Interviewer: The target is a YdhG-like domain-containing protein from Pseudonocardia: MPATASVDEQLHALLSPEPPAVAELVHRLRAVVRDAHPDLGERVNSGWHGLAFHHPRGGYVVALFPRDGGVNVGFEHGGDLPDPHGRLLGRGRTRDVRVEVGAGPDEEEVVVDYLDLAVDAALDRADHKAAARRR

The starting antibody Fv is: VH: QVQLVQSGAEVKKPGSSVKVSCKASGGIDHYYVIHWVRQAPGQGLEWMGGIFPVFGTTDYNQRFKGRVTITADESTSTAYMELSSLRSEDTAVYYCARSYFSLSDDDAEEYWGQGTLVTVSS VL: DIVMTQTPLSLSVTPGQPASISCRSSQSLLLPGFPTDLHWYLQKPGQSPQLLIYFVSNRASGVPDRFSGSGSGTDFTLKISRVEAEDVGVYYCMQLLESPYTFGQGTKLEIK

Backbone model:
Amino acid sequence: MPATASVDEQLHALLSPEPPAVAELVHRLRAVVRDAHPDLGERVNSGWHGLAFHHPRGGYVVALFPRDGGVNVGFEHGGDLPDPHGRLLGRGRTRDVRVEVGAGPDEEEVVVDYLDLAVDAALDRADHKAAARRR
Amino acid sequence: QVQLVQSGAEVKKPGSSVKVSCKASGGIDHYYVIHWVRQAPGQGLEWMGGIFPVFGTTDYNQRFKGRVTITADESTSTAYMELSSLRSEDTAVYYCARSYFSLSDDDAEEYWGQGTLVTVSS
Amino acid sequence: DIVMTQTPLSLSVTPGQPASISCRSSQSLLLPGFPTDLHWYLQKPGQSPQLLIYFVSNRASGVPDRFSGSGSGTDFTLKISRVEAEDVGVYYCMQLLESPYTFGQGTKLEIK
Repeated sequence: MPATASVDEQLHALLSPEPPAVAELVHRLRAVVRDAHPDLGERVNSGWHGLAFHHPRGGYVVALFPRDGGVNVGFEHGGDLPDPHGRLLGRGRTRDVRVEVGAGPDEEEVVVDYLDLAVDAALDRADHKAAARRR
Repeated sequence: QVQLVQSGAEVKKPGSSVKVSCKASGGIDHYYVIHWVRQAPGQGLEWMGGIFPVFGTTDYNQRFKGRVTITADESTSTAYMELSSLRSEDTAVYYCARSYFSLSDDDAEEYWGQGTLVTVSS
Repeated sequence: DIVMTQTPLSLSVTPGQPASISCRSSQSLLLPGFPTDLHWYLQKPGQSPQLLIYFVSNRASGVPDRFSGSGSGTDFTLKISRVEAEDVGVYYCMQLLESPYTFGQGTKLEIK
């Protein structure tokens, strides 16, 4: 699928090999991200099988990776985040939150909580970078 | 500090296969990608494909028509590229490179292996 | 596939003089809301390639400030304000917007 195709077209192609329930979960989580932070840009990364979200000033925030009957919600700078729900998995700089098919509104609220933290962290990194460049 | 060390040079006959390894030392982040790039003698760089090892997801340059297989073993921090049905024009230096999954990070760090010469001759 | 075209393919520069390398893509690399996936690499003689500039204009760690990148859409430029002997090698632009990811043909920089 060419990069000039719409995100909707590219996402459809990305999700075509996934079970319908997983594809539905991706669409729900995409809507959750867009509703909470409508200023994030979207990019389908077909080679790495994910949907990424990017803040215009803060950079990369989060990606959705359909995998193994669910979705991994990946935070590339997740190691810098507080972990209020004990749901951040991984080591080093990156973390992910695993969301299974059948997840309800409580799981969506957990995702929003980490998303809010990730956006705040991304903007904070951007502010420190801008200050360093002026010096 | 990440270092990428590749397997040694190989001489192969046309029609055979070669498997080049790329072992990382240091760097324990699980969200990284490994790219494979080749360079024929006196020529430019050509992207062959890559792998996102945490999920085993691969992306291939279709000009190789299924002759390339890229794999990874997370337990040994080693990626592999296998090129089959070798031809004389496959004579090249083969590089691996490691970067974070997303190139959107302004603090981009990228590491390259030393290269592996594969010579295909009868 | 997105074709990346570099000009010139070869440069011979007196030390201390500026150099400029052009890279043109066969289609726009613009992705609204995202930085442009156009990057520059330097391969010094006998060495592996190394990342020089990422997202059009950001210098990689350890790259001197005499290197700068600019451009948008289909037209991109790498500039060296004062060429030094250590800058010899082959410069490549690369797009990561769309698989297969593609490099330009390379521009060989030599000291005259």

All structures and outcomes here are computed predictions, untested by experiment.

The first step is VH H30S, numbering sequentially along each chain. Is it predicted to bind worse than the start?

Designer: No, they're comparable, so the start stays. VH His30, in CDR-H1, rests against the target's Gly90 and Thr94, while serine only grazes target Arg91. That suggests the histidine's packing adds little.

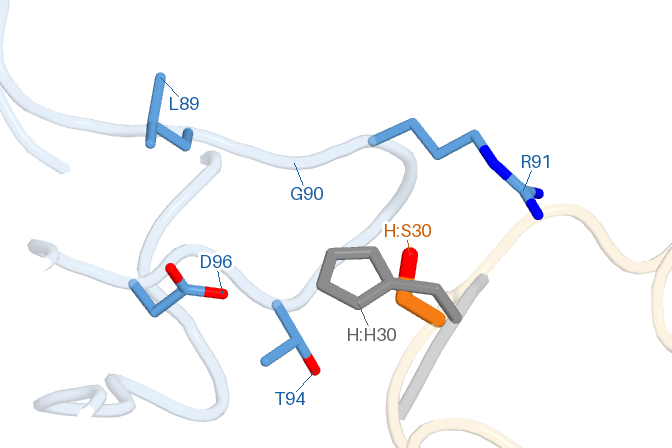
VH H30S, with the old side chain gray, the new one orange, and target residues including Gly90, Arg91 and Thr94 blue. Throughout, dashed lines are the polar contacts of just the one model drawn; the description keeps to bonds found in a majority of the models.

Interviewer: Does VH T57L sacrifice predicted binding strength?

Designer: Yes, a great deal. VH Thr57, in CDR-H2, lies against target His49. The leucine variant cannot be placed reliably on the target, so its contacts are unknown. A longer, wholly nonpolar side chain may not fit where the compact threonine does.

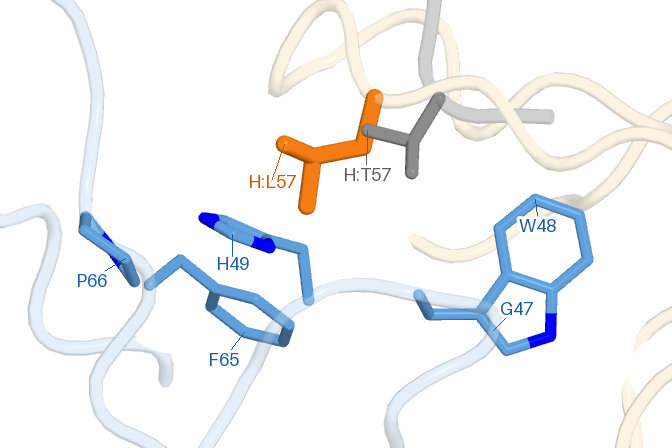
VH T57L beside target Trp48, His49 and Phe65.

Interviewer: How would you tag VH D59T: better, worse or tie?

Designer: Worse, by prediction. VH Asp59, in CDR-H2, sits against target Gly47, which threonine hardly reaches. Elsewhere, VH Phe52, Phe55 and Asp106 lose their packing with target Phe65, Asn72 and Lys129, respectively. A new salt bridge from VH Asp106 to target Arg125 apparently cannot make up for this loosening.

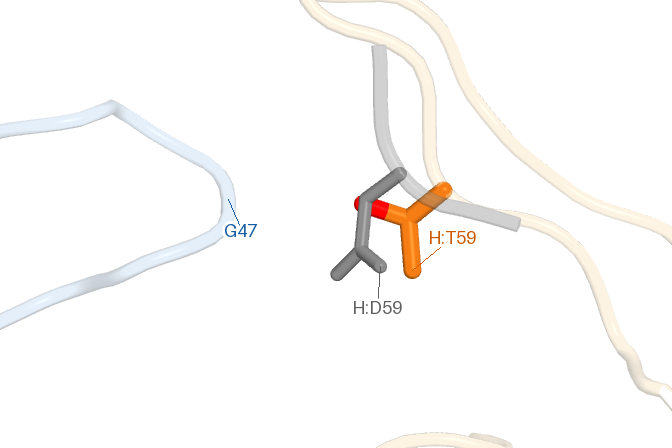
VH D59T beside target Gly47.

Interviewer: Is VH Y31M expected to bind worse than the best design so far?

Designer: Yes, far worse. VH Tyr31, in CDR-H1, nestles against target Phe65, Gly74 and Thr94. With methionine, no dependable bound arrangement emerges. My inference is that this patch needs a broad, rigid ring that a flexible chain cannot imitate.

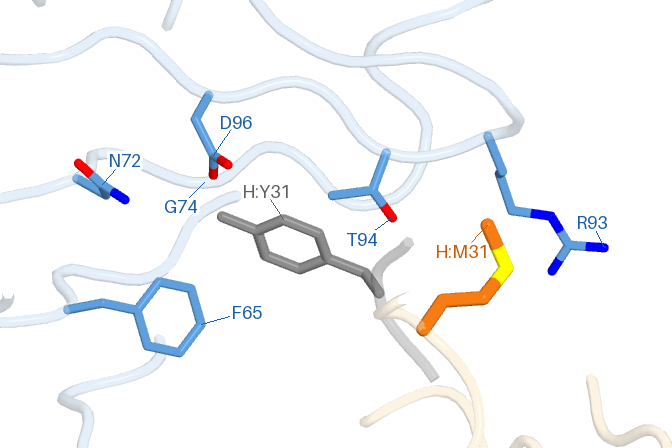
VH Y31M with target Phe65, Gly74 and Thr94.

Interviewer: Does VH F101D give up modelled binding strength?

Designer: Yes, the loss is large. VH Phe101, in CDR-H3, contacts the target's aromatic Trp48 and Phe65. The aspartate variant has no trustworthy structure to inspect, but removing a ring and putting a charge against nonpolar surface is probably costly.

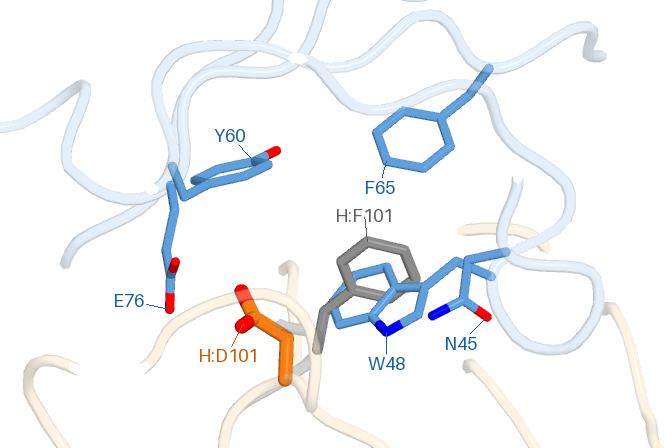
VH F101D with target Trp48, Phe65 and Glu76.

Interviewer: Better, worse or tie for VH S102I?

Designer: Better in the prediction, and it becomes the best design so far. VH Ser102, in CDR-H3, touches target Tyr60, whereas isoleucine leans on target Trp48. A branched hydrocarbon plausibly suits these aromatic neighbours more than a small hydroxyl does.

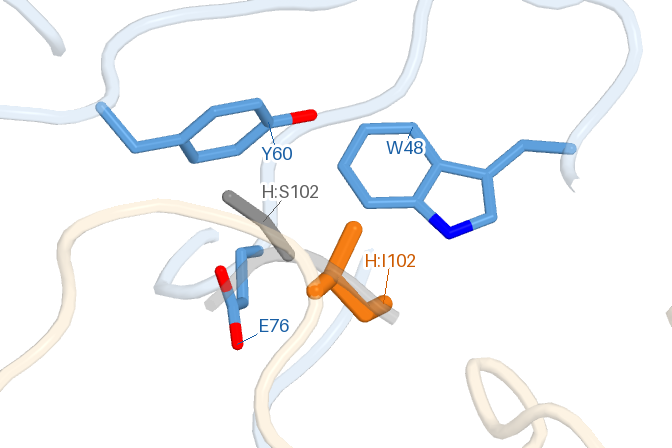
VH S102I with target Trp48, Tyr60 and Glu76.

Interviewer: With VH Ile102 carried forward, is VH L103M predicted to bind worse?

Designer: No, about the same, and leucine stays. VH Leu103, in CDR-H3, meets target Ala52 and Tyr60. Methionine keeps only Tyr60, while VH Tyr31 gains a hydrogen bond to target Asn72. These changes may offset each other or simply matter little.

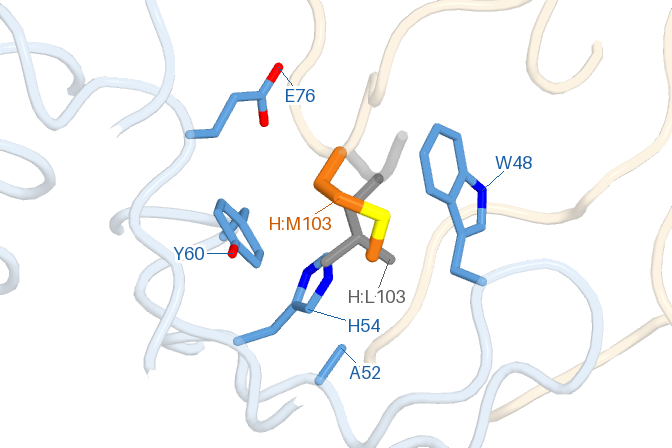
VH L103M with target Ala52 and Tyr60.

Interviewer: Does VH F52Y sacrifice binding strength?

Designer: Yes, predicted strength falls. VH Phe52, in CDR-H2, spans target Trp48 and Phe65. Tyrosine contacts Gly47 and Trp48 instead, and VH Phe55 loses touch with target Asn72. Accommodating the added hydroxyl may shift the ring and disturb the loop.

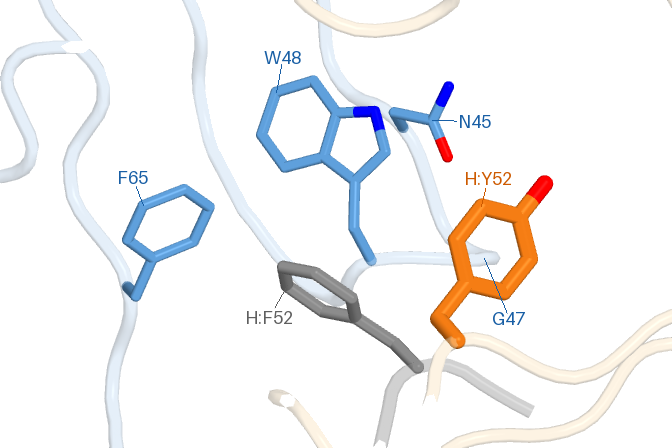
VH F52Y with target Gly47, Trp48 and Phe65.

Interviewer: Which tag goes to VH F52L, at the same position?

Designer: A predicted tie, so phenylalanine remains. Leucine holds on to target Trp48 and gives up Phe65. Losing Phe65 is therefore unlikely to explain the tyrosine result alone. A nonpolar side chain against Trp48 seems sufficient here.

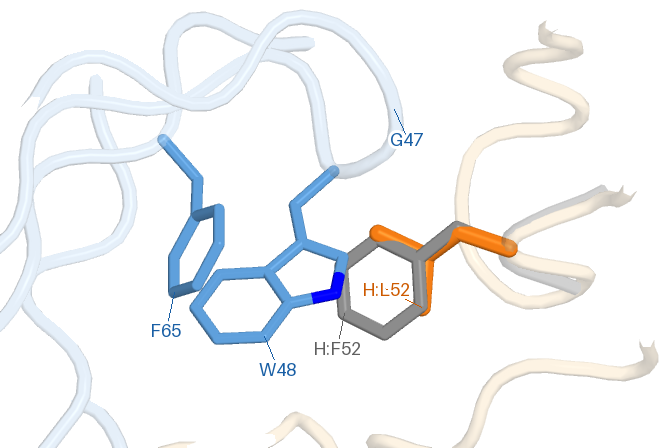
VH F52L with target Gly47, Trp48 and Phe65.

Interviewer: Is VL F34W worse at binding than the best design so far?

Designer: No, it's predicted to be better, and the swap is kept. VL Phe34, in CDR-L1, covers target strand residues Gly41, Glu42, Arg43, Ala52 and His54. Tryptophan retains these and adds Phe53, so its larger ring probably covers the surface more fully.

Other contacts move too. VH Thr57 trades target His49 for Trp48, VH Asp59 also reaches Trp48, and VH Tyr100 meets target Arg93. VH Tyr31 loses a hydrogen bond to target Asp96, and VL Glu98 leaves target Pro2. The benefit may not be wholly local.

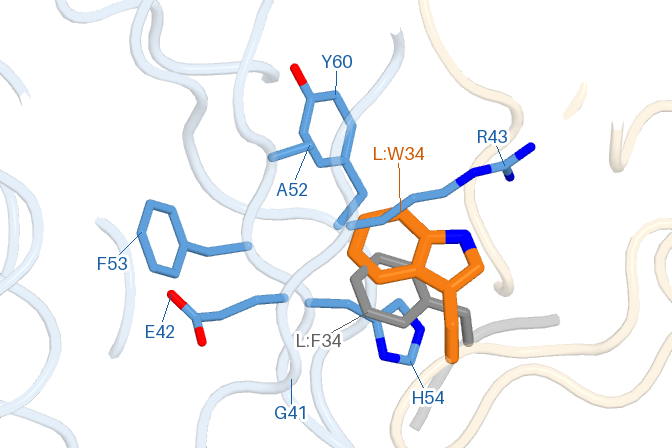
VL F34W with target Gly41, Glu42, Arg43, Ala52, Phe53 and His54.

Interviewer: On that design, does VH I102R cost binding strength?

Designer: Yes, modelled binding is far weaker, so isoleucine stays. VH Ile102 now rests on target Tyr60. Arginine instead forms a salt bridge with target Glu76, but also presses against the positively charged target Arg93. Repulsion and lost nonpolar packing probably outweigh the bridge. Among other shifts, VH Tyr31 loses contact with target Gly74, and VH Asp59 with target Gly47.

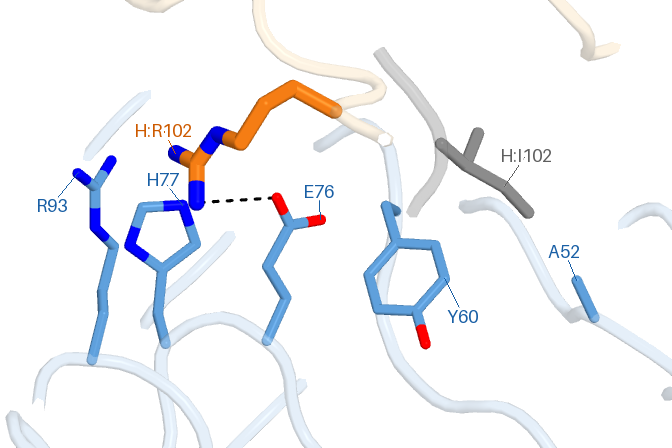
VH I102R with target Tyr60, Glu76 and Arg93.

Interviewer: Tag VH H30Y: better, worse or tie?

Designer: Better, as computed, making it the best design so far. VH His30 lies against target Gly90 and Thr94, and at this step hydrogen-bonds to Asp96. Tyrosine keeps that packing, adds target Arg91, and hydrogen-bonds to the backbone of target Leu89 and Thr94.

VH Tyr31 takes up the bond to Asp96, and the VH Ile28 backbone bonds to Arg91, though the VH Phe55 backbone loses its bond to target Arg67. Since serine tied with histidine, tyrosine likely helps by reaching parts of this target loop that neither engages well.

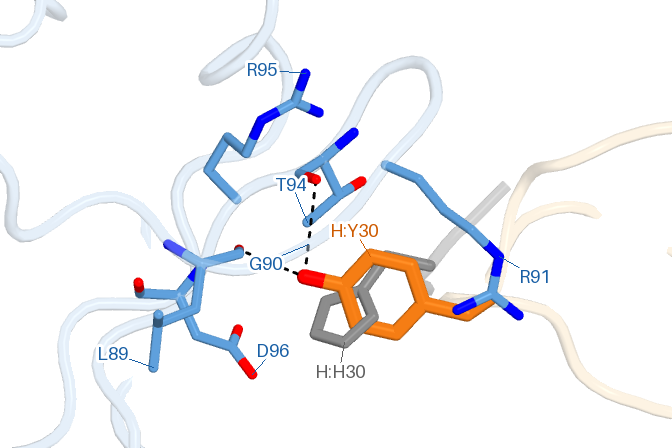
VH H30Y with target Leu89, Gly90, Arg91, Thr94 and Asp96.

Interviewer: With VH Tyr30 in place, is VH L103R expected to bind worse?

Designer: No, they're comparable, and leucine is retained. In this design VH Leu103 has no consistent contact with the target, and arginine merely brushes target Tyr60. The position seems peripheral enough to tolerate a charge.

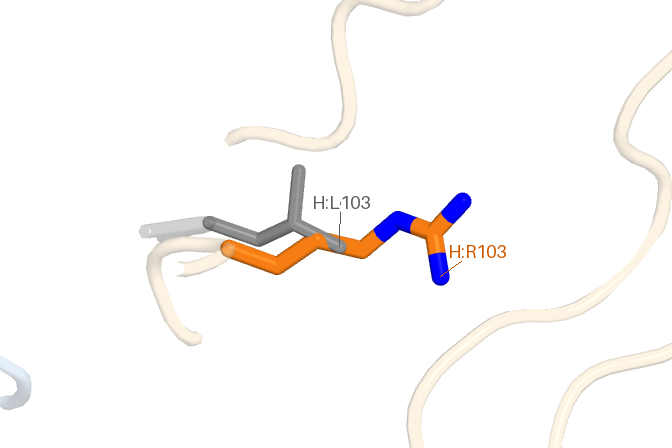
VH L103R, with no target residue near enough to be drawn.

Interviewer: Does VH Y100R sacrifice binding strength?

Designer: No, predicted strength is preserved, though without a gain tyrosine stays. VH Tyr100, in CDR-H3, lies against target Arg93. Arginine keeps that contact and adds a salt bridge to target Glu76 and a hydrogen bond to target Thr94. It also brings positive charge close to Arg93, which may cancel the benefit.

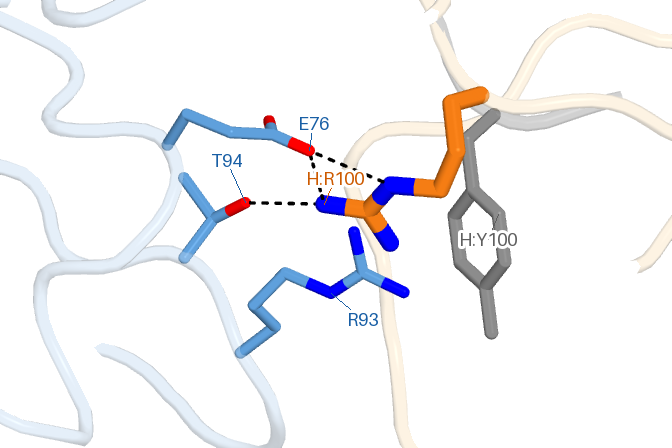
VH Y100R with target Glu76, Arg93 and Thr94.

Interviewer: Is VH S104Y better, worse or a tie?

Designer: Worse in the prediction, so serine stays. VH Ser104, in CDR-H3, only skims target His77. Tyrosine settles against target Gly59, and the VH Phe55 backbone regains its hydrogen bond to target Arg67. These added contacts don't explain the decline.

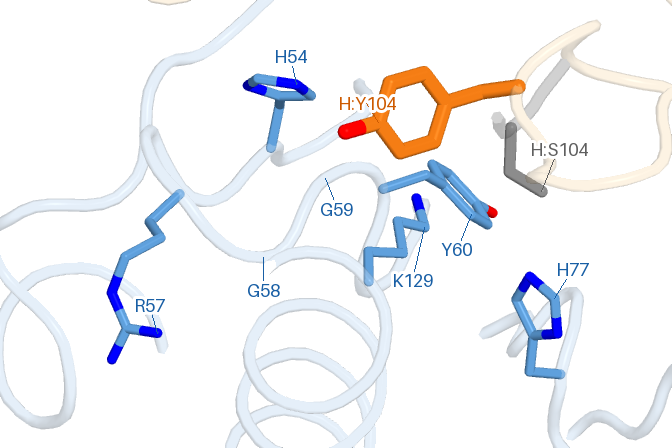
VH S104Y with target Gly59, Tyr60 and His77.

Interviewer: Which design ranks highest overall?

Designer: The one combining VH H30Y + VH S102I + VL F34W, which is predicted to bind far better than the start, with a confidently modelled interface. Its sequence is: VH: QVQLVQSGAEVKKPGSSVKVSCKASGGIDYYYVIHWVRQAPGQGLEWMGGIFPVFGTTDYNQRFKGRVTITADESTSTAYMELSSLRSEDTAVYYCARSYFILSDDDAEEYWGQGTLVTVSS VL: DIVMTQTPLSLSVTPGQPASISCRSSQSLLLPGWPTDLHWYLQKPGQSPQLLIYFVSNRASGVPDRFSGSGSGTDFTLKISRVEAEDVGVYYCMQLLESPYTFGQGTKLEIK

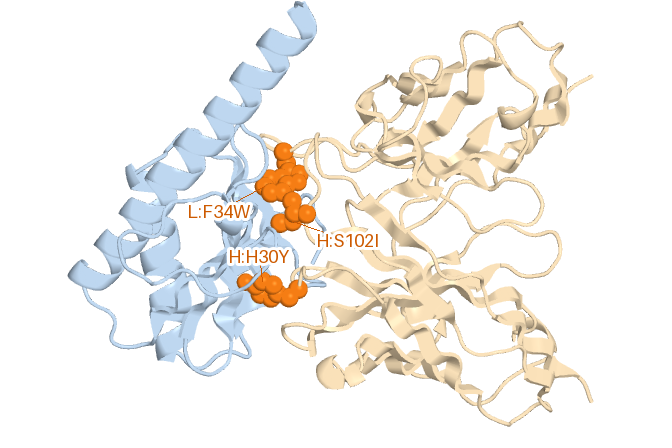
The whole final complex, with the target pale blue, the binder pale orange, and the side chains that differ from the start as orange spheres.

Interviewer: What does this target want from a binder?

Designer: The predictions favor aromatic and nonpolar side chains around target Trp48, Tyr60 and Phe65. That means keeping the rings of VH Tyr31 and Phe101, with isoleucine at VH 102 and phenylalanine or leucine at VH 52. They also favor larger rings at two other sites: tryptophan at VL 34 across the target's strands, and tyrosine at VH 30, where it can hydrogen-bond to the target's loop backbone.

Polar contacts complete the modelled interface, although no swap probes these directly: VL Asp37 pairs with target Arg43, VH Asp107 with target Arg93, and VH Asp105 and Asp106 with target Lys129. VH 100 and 103 tolerate the alternatives tried.

The predictions favor leaving VH Thr57, Asp59 and Ser104 as they are, and avoiding tyrosine at VH 52, aspartate at VH 101 and arginine at VH 102. They give no reward for reaching target Glu76 with an arginine that also lands beside target Arg93.